# Tuning a minibinder against a CoA-binding domain protein

The target is a CoA-binding domain-containing protein from Pseudonocardiaceae. Its site combines loops rich in polar residues with a largely hydrophobic helix near the C-terminus.

Target sequence: MSDTATAERVLSEASTIAVVGLSRDPAKSAHSVPAAMQSAGFRVIPVHPSADVLLGERVYRSLADIPEHVDIVDVFRPSGEAAAVARDAAAIGATALWLQQGIISEEARTIAAEAGMDYVEDQCIAVVRALAGITR

The starting binder, 64 residues forming two helices: SKEELREIFKKAYEDRREEYRKVKREYENGGPVSPEEEDEIREAQQQMFLAMLEMYEEAMKKLR

Folding the sequences together gives this model.
Amino acid sequence: MSDTATAERVLSEASTIAVVGLSRDPAKSAHSVPAAMQSAGFRVIPVHPSADVLLGERVYRSLADIPEHVDIVDVFRPSGEAAAVARDAAAIGATALWLQQGIISEEARTIAAEAGMDYVEDQCIAVVRALAGITR
Amino acid sequence: SKEELREIFKKAYEDRREEYRKVKREYENGGPVSPEEEDEIREAQQQMFLAMLEMYEEAMKKLR
Repeated sequence: MSDTATAERVLSEASTIAVVGLSRDPAKSAHSVPAAMQSAGFRVIPVHPSADVLLGERVYRSLADIPEHVDIVDVFRPSGEAAAVARDAAAIGATALWLQQGIISEEARTIAAEAGMDYVEDQCIAVVRALAGITR
Repeated sequence: SKEELREIFKKAYEDRREEYRKVKREYENGGPVSPEEEDEIREAQQQMFLAMLEMYEEAMKKLR
């Protein structure tokens, strides 16, 4: 089964997405991609070090601050930071870890596997949603 | 047909991902690259995917 088909399955089972590295800048993909997911009906929870509101949603400083279950942790951070985010996702019991297009980490993959999280890397979540025809 | 359009888009997406992975591998083998350069290349690729996605979704809306 292709890795895109695996990503489609993971997304088909999710409703709540925490986005680590959601950008304030609407010209950036780290803004546009989460916006597209929100428009498709997913609950988007922004994680950002200093913003108060993004996409009309309350922003949390860290994954640990989120007061509800997270289905997918969607990562827009450099590959070298992915393992730290994987550890944080595992600590909160997230169902899946999703590294966006161009973000690849063997260490994050290992952490996700050891924690029992589904793992996706190098995929654009908005493209996968469209290919699968998923709406919420 | 919608199935044909979806298959075309899926193939284009997967081909572009594979090409990016080859470039990234060569890049890493060719010596140090700043995080800023890596991020610029990644963002350019992502913007291309988003543009393709917009075209795909517009075309899908026009099919019966």

Every structure and binding outcome here is computed rather than measured. Each round mutates the running best, initially the starting binder, and residues belong to the binder unless marked as the target's.

## Round 1

Glu14, Glu43 and Gln47 hydrogen-bond to target Thr4, Ser29 and Ala27, respectively. Does p.Glu14Thr + p.Glu43Ala + p.Gln47Arg improve predicted binding, or is it a liability?

Result: It's a large liability. None of the replacements keeps a steady contact, suggesting that some of these hydrogen bonds matter.

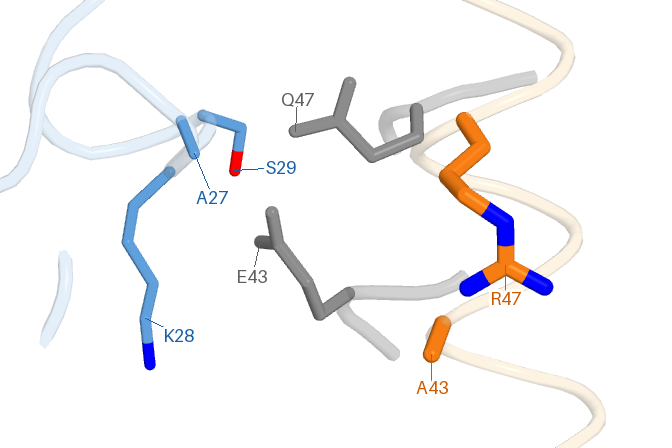
Mutations p.Glu43Ala + p.Gln47Arg beside target Ala27, Lys28 and Ser29, with old side chains gray, new ones orange and target residues blue. Only one of the repeated predictions is pictured each time, with dashes for its possible hydrogen bonds; the text goes by what most predictions agree on, which may be fewer bonds.

## Round 2

Tyr13 hydrogen-bonds to target Gln123 and Cys124 and rests against target Val127, while Glu43 holds target Ser29. Say we introduce p.Tyr13His + p.Glu43Arg: gain, loss, or no real change in predicted binding?

Result: A large loss. The binder cannot be placed reliably, so contacts offer no explanation.

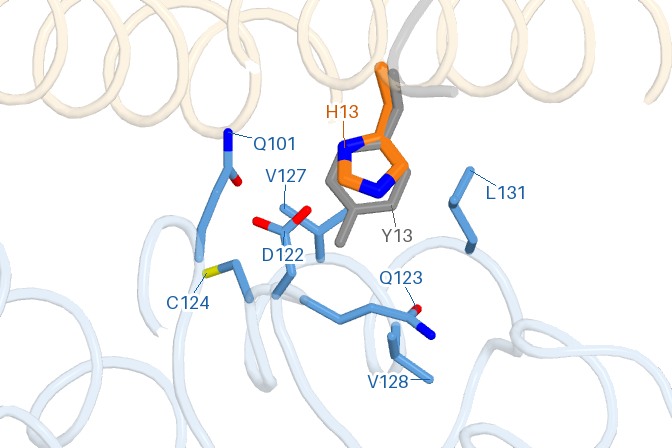
Mutation p.Tyr13His beside target Gln123, Cys124 and Val127.

## Round 3

Tyr13 and Glu43 make those same bonds, and Phe49 lies against target Gln101. Is predicted binding enhanced by p.Tyr13Ile + p.Glu43Leu + p.Phe49Asn?

Result: No, greatly diminished. Ile13 still touches target Val127 and Asn49 hydrogen-bonds to target Gln101, but Leu43 finds no partner. The hydrogen bonds lost at 13 and 43 probably outweigh the addition.

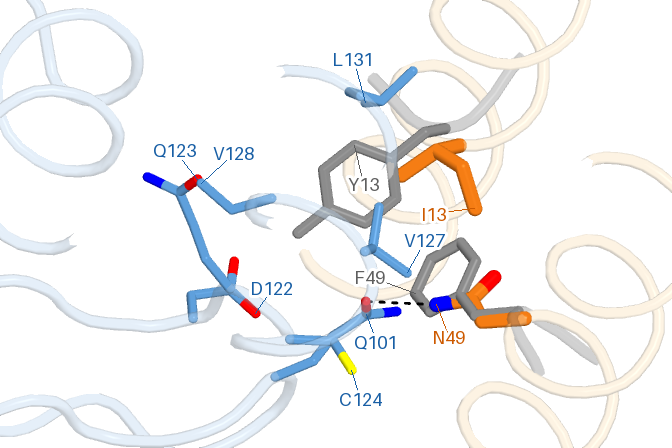
Mutations p.Tyr13Ile + p.Phe49Asn beside target Gln101, Gln123 and Val127.

## Round 4

Arg16, on the first helix, has no steady partner; Gln45 and Phe49, on the second, touch target Gln101. Does p.Arg16Ile + p.Gln45Met + p.Phe49Asn help or hinder predicted binding?

Result: It helps, and this becomes the running best. Ile16 grazes target Gln101, Met45 rests against it, and Asn49 hydrogen-bonds to it while touching target Val127. A better fit around that glutamine may be responsible, though no mutation can be credited alone.

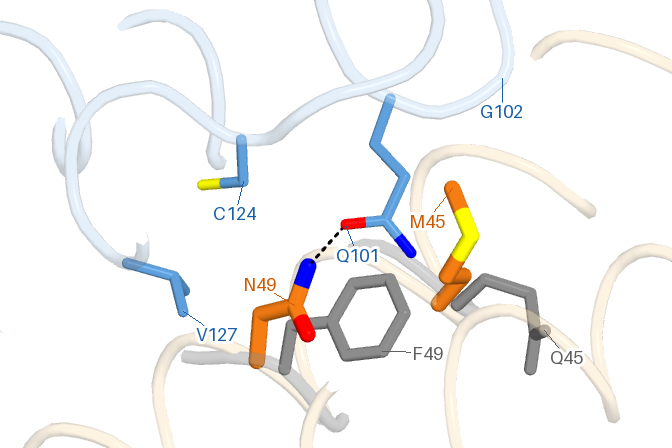
Mutations p.Gln45Met + p.Phe49Asn beside target Gln101 and Val127.

## Round 5

Tyr13 bonds to target Gln123 and Cys124, Ile16 grazes target Gln101, and Arg17 forms salt bridges with target Asp3 and Asp122. Would p.Tyr13Leu + p.Ile16Asn + p.Arg17His bring a predicted gain, a loss, or no real change?

Result: A loss. Leu13 touches only target Val127, Asn16 has no steady contact, and His17 hydrogen-bonds to target Asp122 without salt bridges. The missing hydroxyl and positive charge are plausible causes.

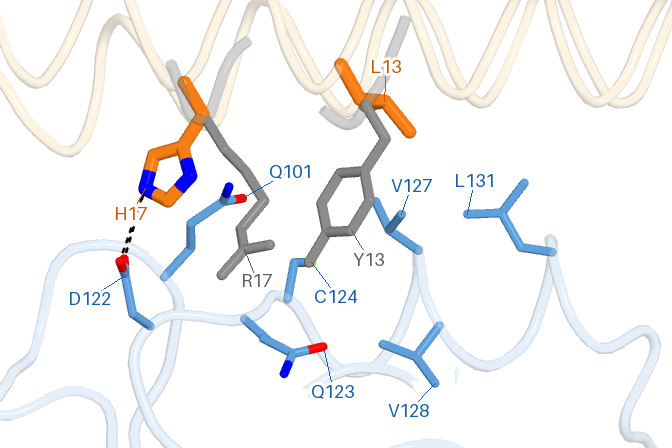
Mutations p.Tyr13Leu + p.Arg17His beside target Asp122, Gln123 and Val127.

## Round 6

Ile16 brushes target Gln101, and Glu43 both hydrogen-bonds to and leans on target Ser29. Is modelled binding enhanced by p.Ile16Leu + p.Glu43Asn?

Result: No, diminished. Leu16 makes the same light contact, and Asn43 keeps the hydrogen bonds but loses the packing against the serine. A shorter, neutral side chain may hold this loop less well.

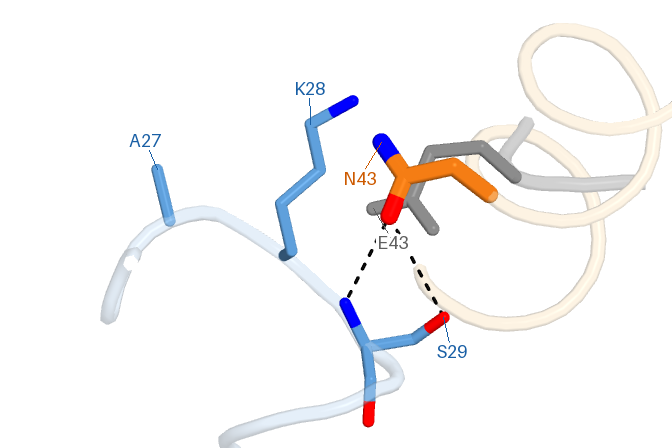
Mutation p.Glu43Asn beside target Lys28 and Ser29.

## Round 7

Gln46 touches target Ser29 and Cys124 and hydrogen-bonds to target Gln100; Asn49 bonds to target Gln101. Does p.Gln46Val + p.Asn49Ile improve predicted binding, or is it a liability?

Result: It improves it, and both mutations join the running best. Val46 meets target Gln101, which Ile49 only skims. Elsewhere, Phe9 regains target Val127 and Leu131, and Lys24 hydrogen-bonds to target Ser79. The branched, nonpolar pair may let the helices settle better.

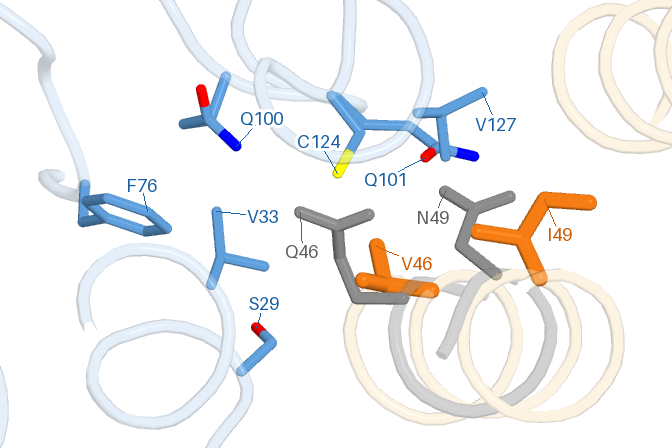
Mutations p.Gln46Val + p.Asn49Ile beside target Gln100, Gln101 and Val127.

## Round 8

Val46 touches target Gln101, and Tyr56 touches target Ala130. Say we engineer in p.Val46Met + p.Tyr56Phe: gain, loss, or no real change in computed binding?

Result: A loss. Met46 additionally reaches target Ser29 and Cys124, and Phe56 keeps its contact, but Leu53 leaves target Val127. Either methionine's bulk or the missing hydroxyl could be responsible.

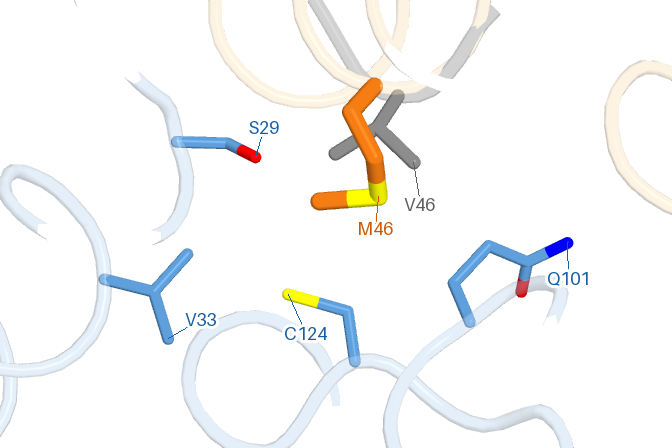
Mutation p.Val46Met beside target Ser29, Gln101 and Cys124.

## Round 9

Arg25 has no steady partner, Ile49 skims target Gln101 and Val127, and Tyr56 meets target Ala130. Is predicted binding enhanced by p.Arg25Ala + p.Ile49Asn + p.Tyr56Phe?

Result: No, sharply diminished. Asn49 bonds to target Gln101, Phe56 shifts to target Leu131, and Phe9 loses its hydrophobic contacts. Asn49 was part of round 4's gain, so any harm from it probably depends on its neighbours.

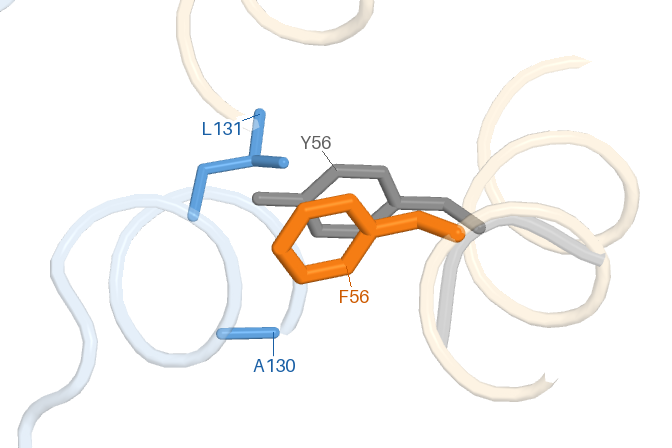
Mutation p.Tyr56Phe beside target Ala130 and Leu131.

## Round 10

Arg17 bridges target Asp3 and Asp122, while Tyr56 rests on target Ala130. Does p.Arg17Lys + p.Tyr56Phe help or hinder modelled binding?

Result: It hinders it greatly. Phe56 keeps its contact, but Lys17 touches only target Gln101, and Tyr13 loses its bond to target Gln123. Charge alone seems insufficient: arginine's broad guanidinium group can span partners that lysine's amine cannot.

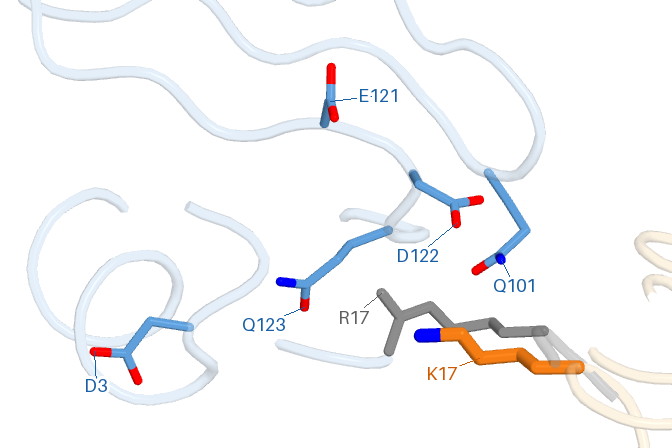
Mutation p.Arg17Lys beside target Asp3, Gln101 and Asp122.

## Round 11

Tyr20 and Arg42 cover target Gly102, and Arg21 forms a salt bridge with target Asp122. With p.Tyr20Val + p.Arg21Lys + p.Arg42Lys, is the prediction a gain, a loss, or no real change?

Result: A large loss. Lys21 keeps the salt bridge, but Val20 and Lys42 scarcely reach the glycine. Covering a residue with no side chain may require large partners.

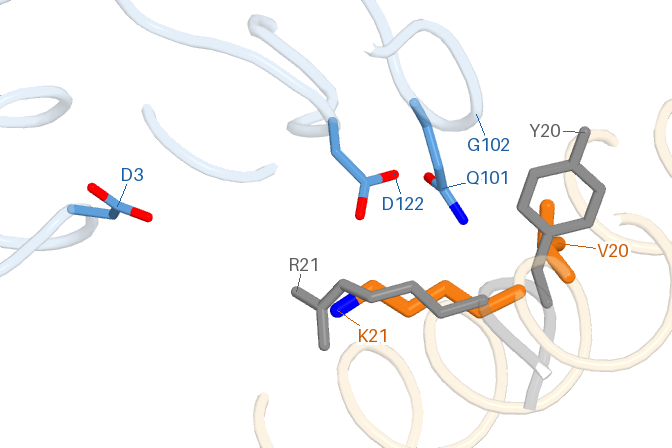
Mutations p.Tyr20Val + p.Arg21Lys beside target Gly102 and Asp122.

## Round 12

Arg17 pairs with target Asp3 and Asp122, and Val46 meets target Gln101. Is computed binding enhanced by p.Arg17Lys + p.Val46Met?

Result: No, diminished. Met46 again adds target Ser29 and Cys124, but Lys17 drops the salt bridges. The extra packing apparently does not compensate.

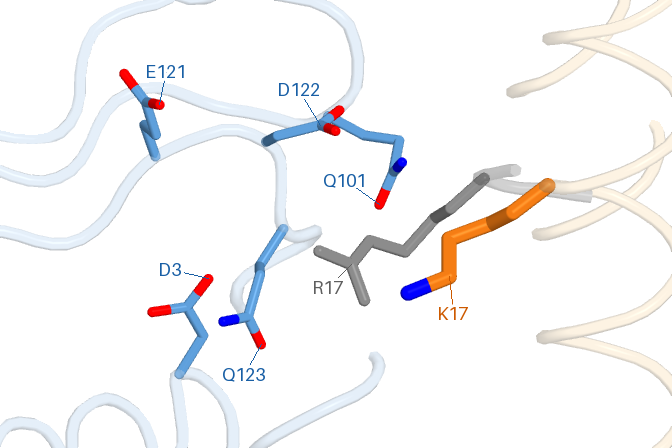
Mutation p.Arg17Lys beside target Asp3 and Asp122.

## Round 13

Tyr13 bonds to target Gln123 and Cys124; Lys24 bonds to target Ser79 and touches target Ile104. Does p.Tyr13Ile + p.Lys24Tyr improve predicted binding, or is it a liability?

Result: It's a large liability. Neither replacement holds a steady contact, and Tyr20 and Arg21 also lose interactions, suggesting a loosened first helix.

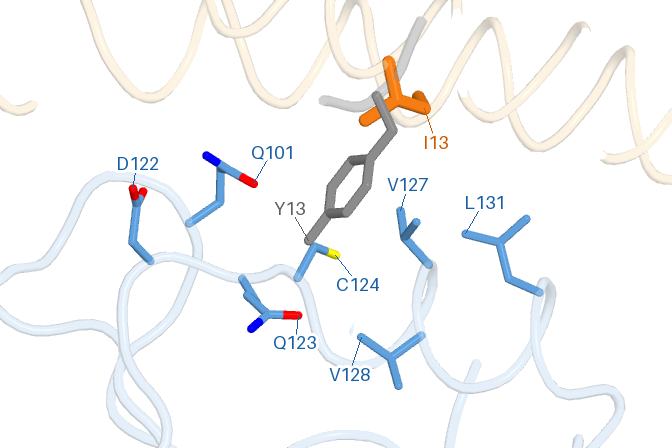
Mutation p.Tyr13Ile beside target Gln123, Cys124 and Val127.

## Round 14

Arg17 and Arg21 share target Asp122, and Tyr56 touches target Ala130. Say we introduce p.Arg17Lys + p.Arg21His + p.Tyr56Phe: gain, loss, or no real change in modelled binding?

Result: A large loss. Phe56 keeps its contact, while Lys17 and His21 hydrogen-bond to the aspartate without salt bridges, probably a poor exchange at an acidic patch.

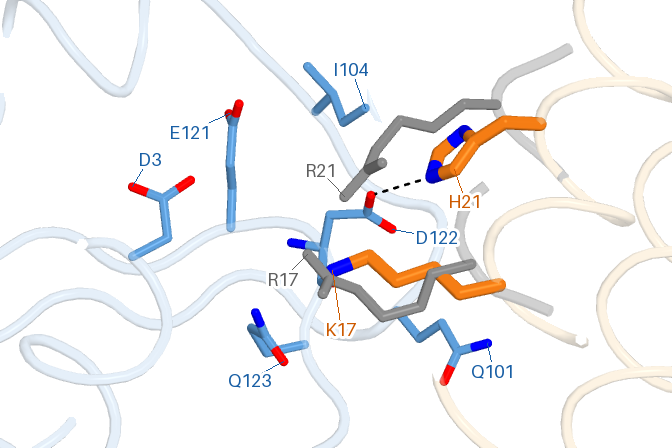
Mutations p.Arg17Lys + p.Arg21His beside target Asp3 and Asp122.

## Round 15

Arg17 and Arg21 both pair with target Asp122, and Arg17 also reaches target Asp3. Is predicted binding enhanced by p.Arg17Lys + p.Arg21Tyr?

Result: No, greatly diminished. Tyr21 lies against target Asp122 and hydrogen-bonds to it, while Lys17 touches only target Gln101. Lost charge pairing is again the likely cost.

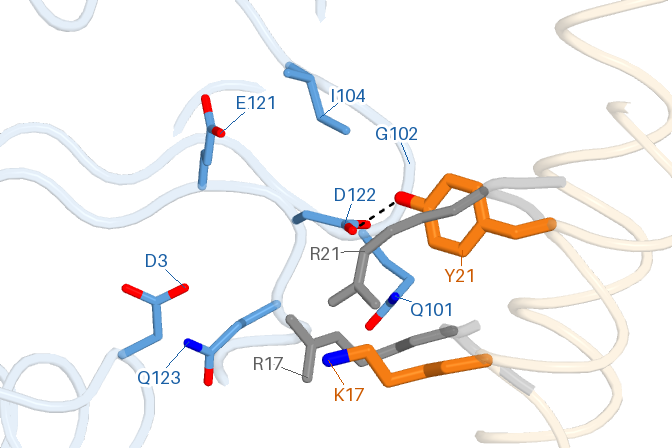
Mutations p.Arg17Lys + p.Arg21Tyr beside target Asp3, Gln101 and Asp122.

## Round 16

Glu43 bonds to target Ser29, Tyr56 touches target Ala130, and Glu57 forms a salt bridge with target Arg129. Does p.Glu43Pro + p.Tyr56Phe + p.Glu57Leu help or hinder computed binding?

Result: It hinders it greatly. Phe56 adds target Leu131, but Pro43 has no steady partner and Leu57 merely grazes target Ala130. Lost polar contacts probably contribute, and proline may also strain the helix.

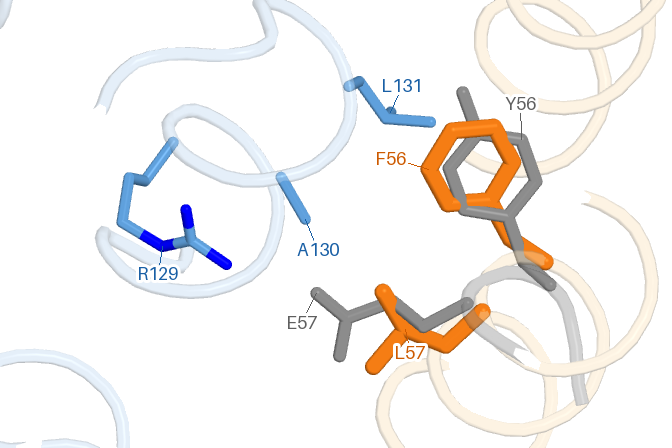
Mutations p.Tyr56Phe + p.Glu57Leu beside target Arg129, Ala130 and Leu131.

## What this target wants

The best predicted design comes from round 7 and carries p.Arg16Ile + p.Gln45Met + p.Gln46Val + p.Phe49Ile relative to the start. Its interface is modelled with confidence.

Final sequence: SKEELREIFKKAYEDIREEYRKVKREYENGGPVSPEEEDEIREAMVQMILAMLEMYEEAMKKLR

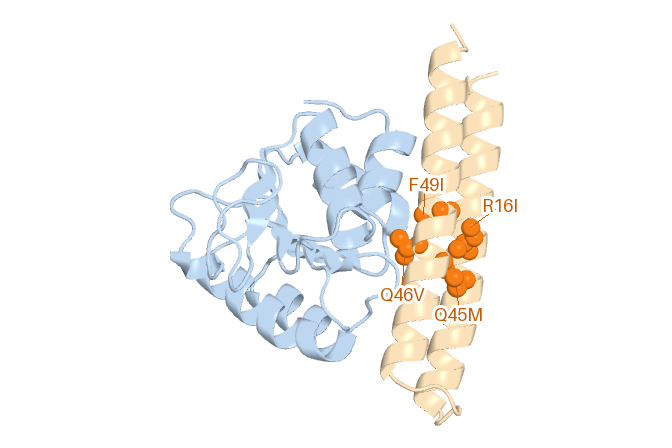
The final complex, with the target pale blue, the binder pale orange and side chains that differ from the start as orange spheres.

On the first helix, the predictions favor Tyr13, whose ring and hydroxyl serve target Gln123, Cys124 and Val127, and arginines at 17 and 21 facing the target's aspartates. Large side chains at 20 and, on the second helix, 42 appear to suit target Gly102.

The predictions also favor Glu43 for target Ser29, Glu57 for target Arg129, and nonpolar residues at 16, 45, 46 and 49 around target Gln101. Phe9, Leu53 and Tyr56 cover the target's hydrophobic helix.

Because mutations always come in groups, these preferences are inferences. The predictions argue against replacing Tyr13, Arg17 or Glu43, even conservatively, and offer no support for Met46 or Phe56, which appear only in designs that fare worse.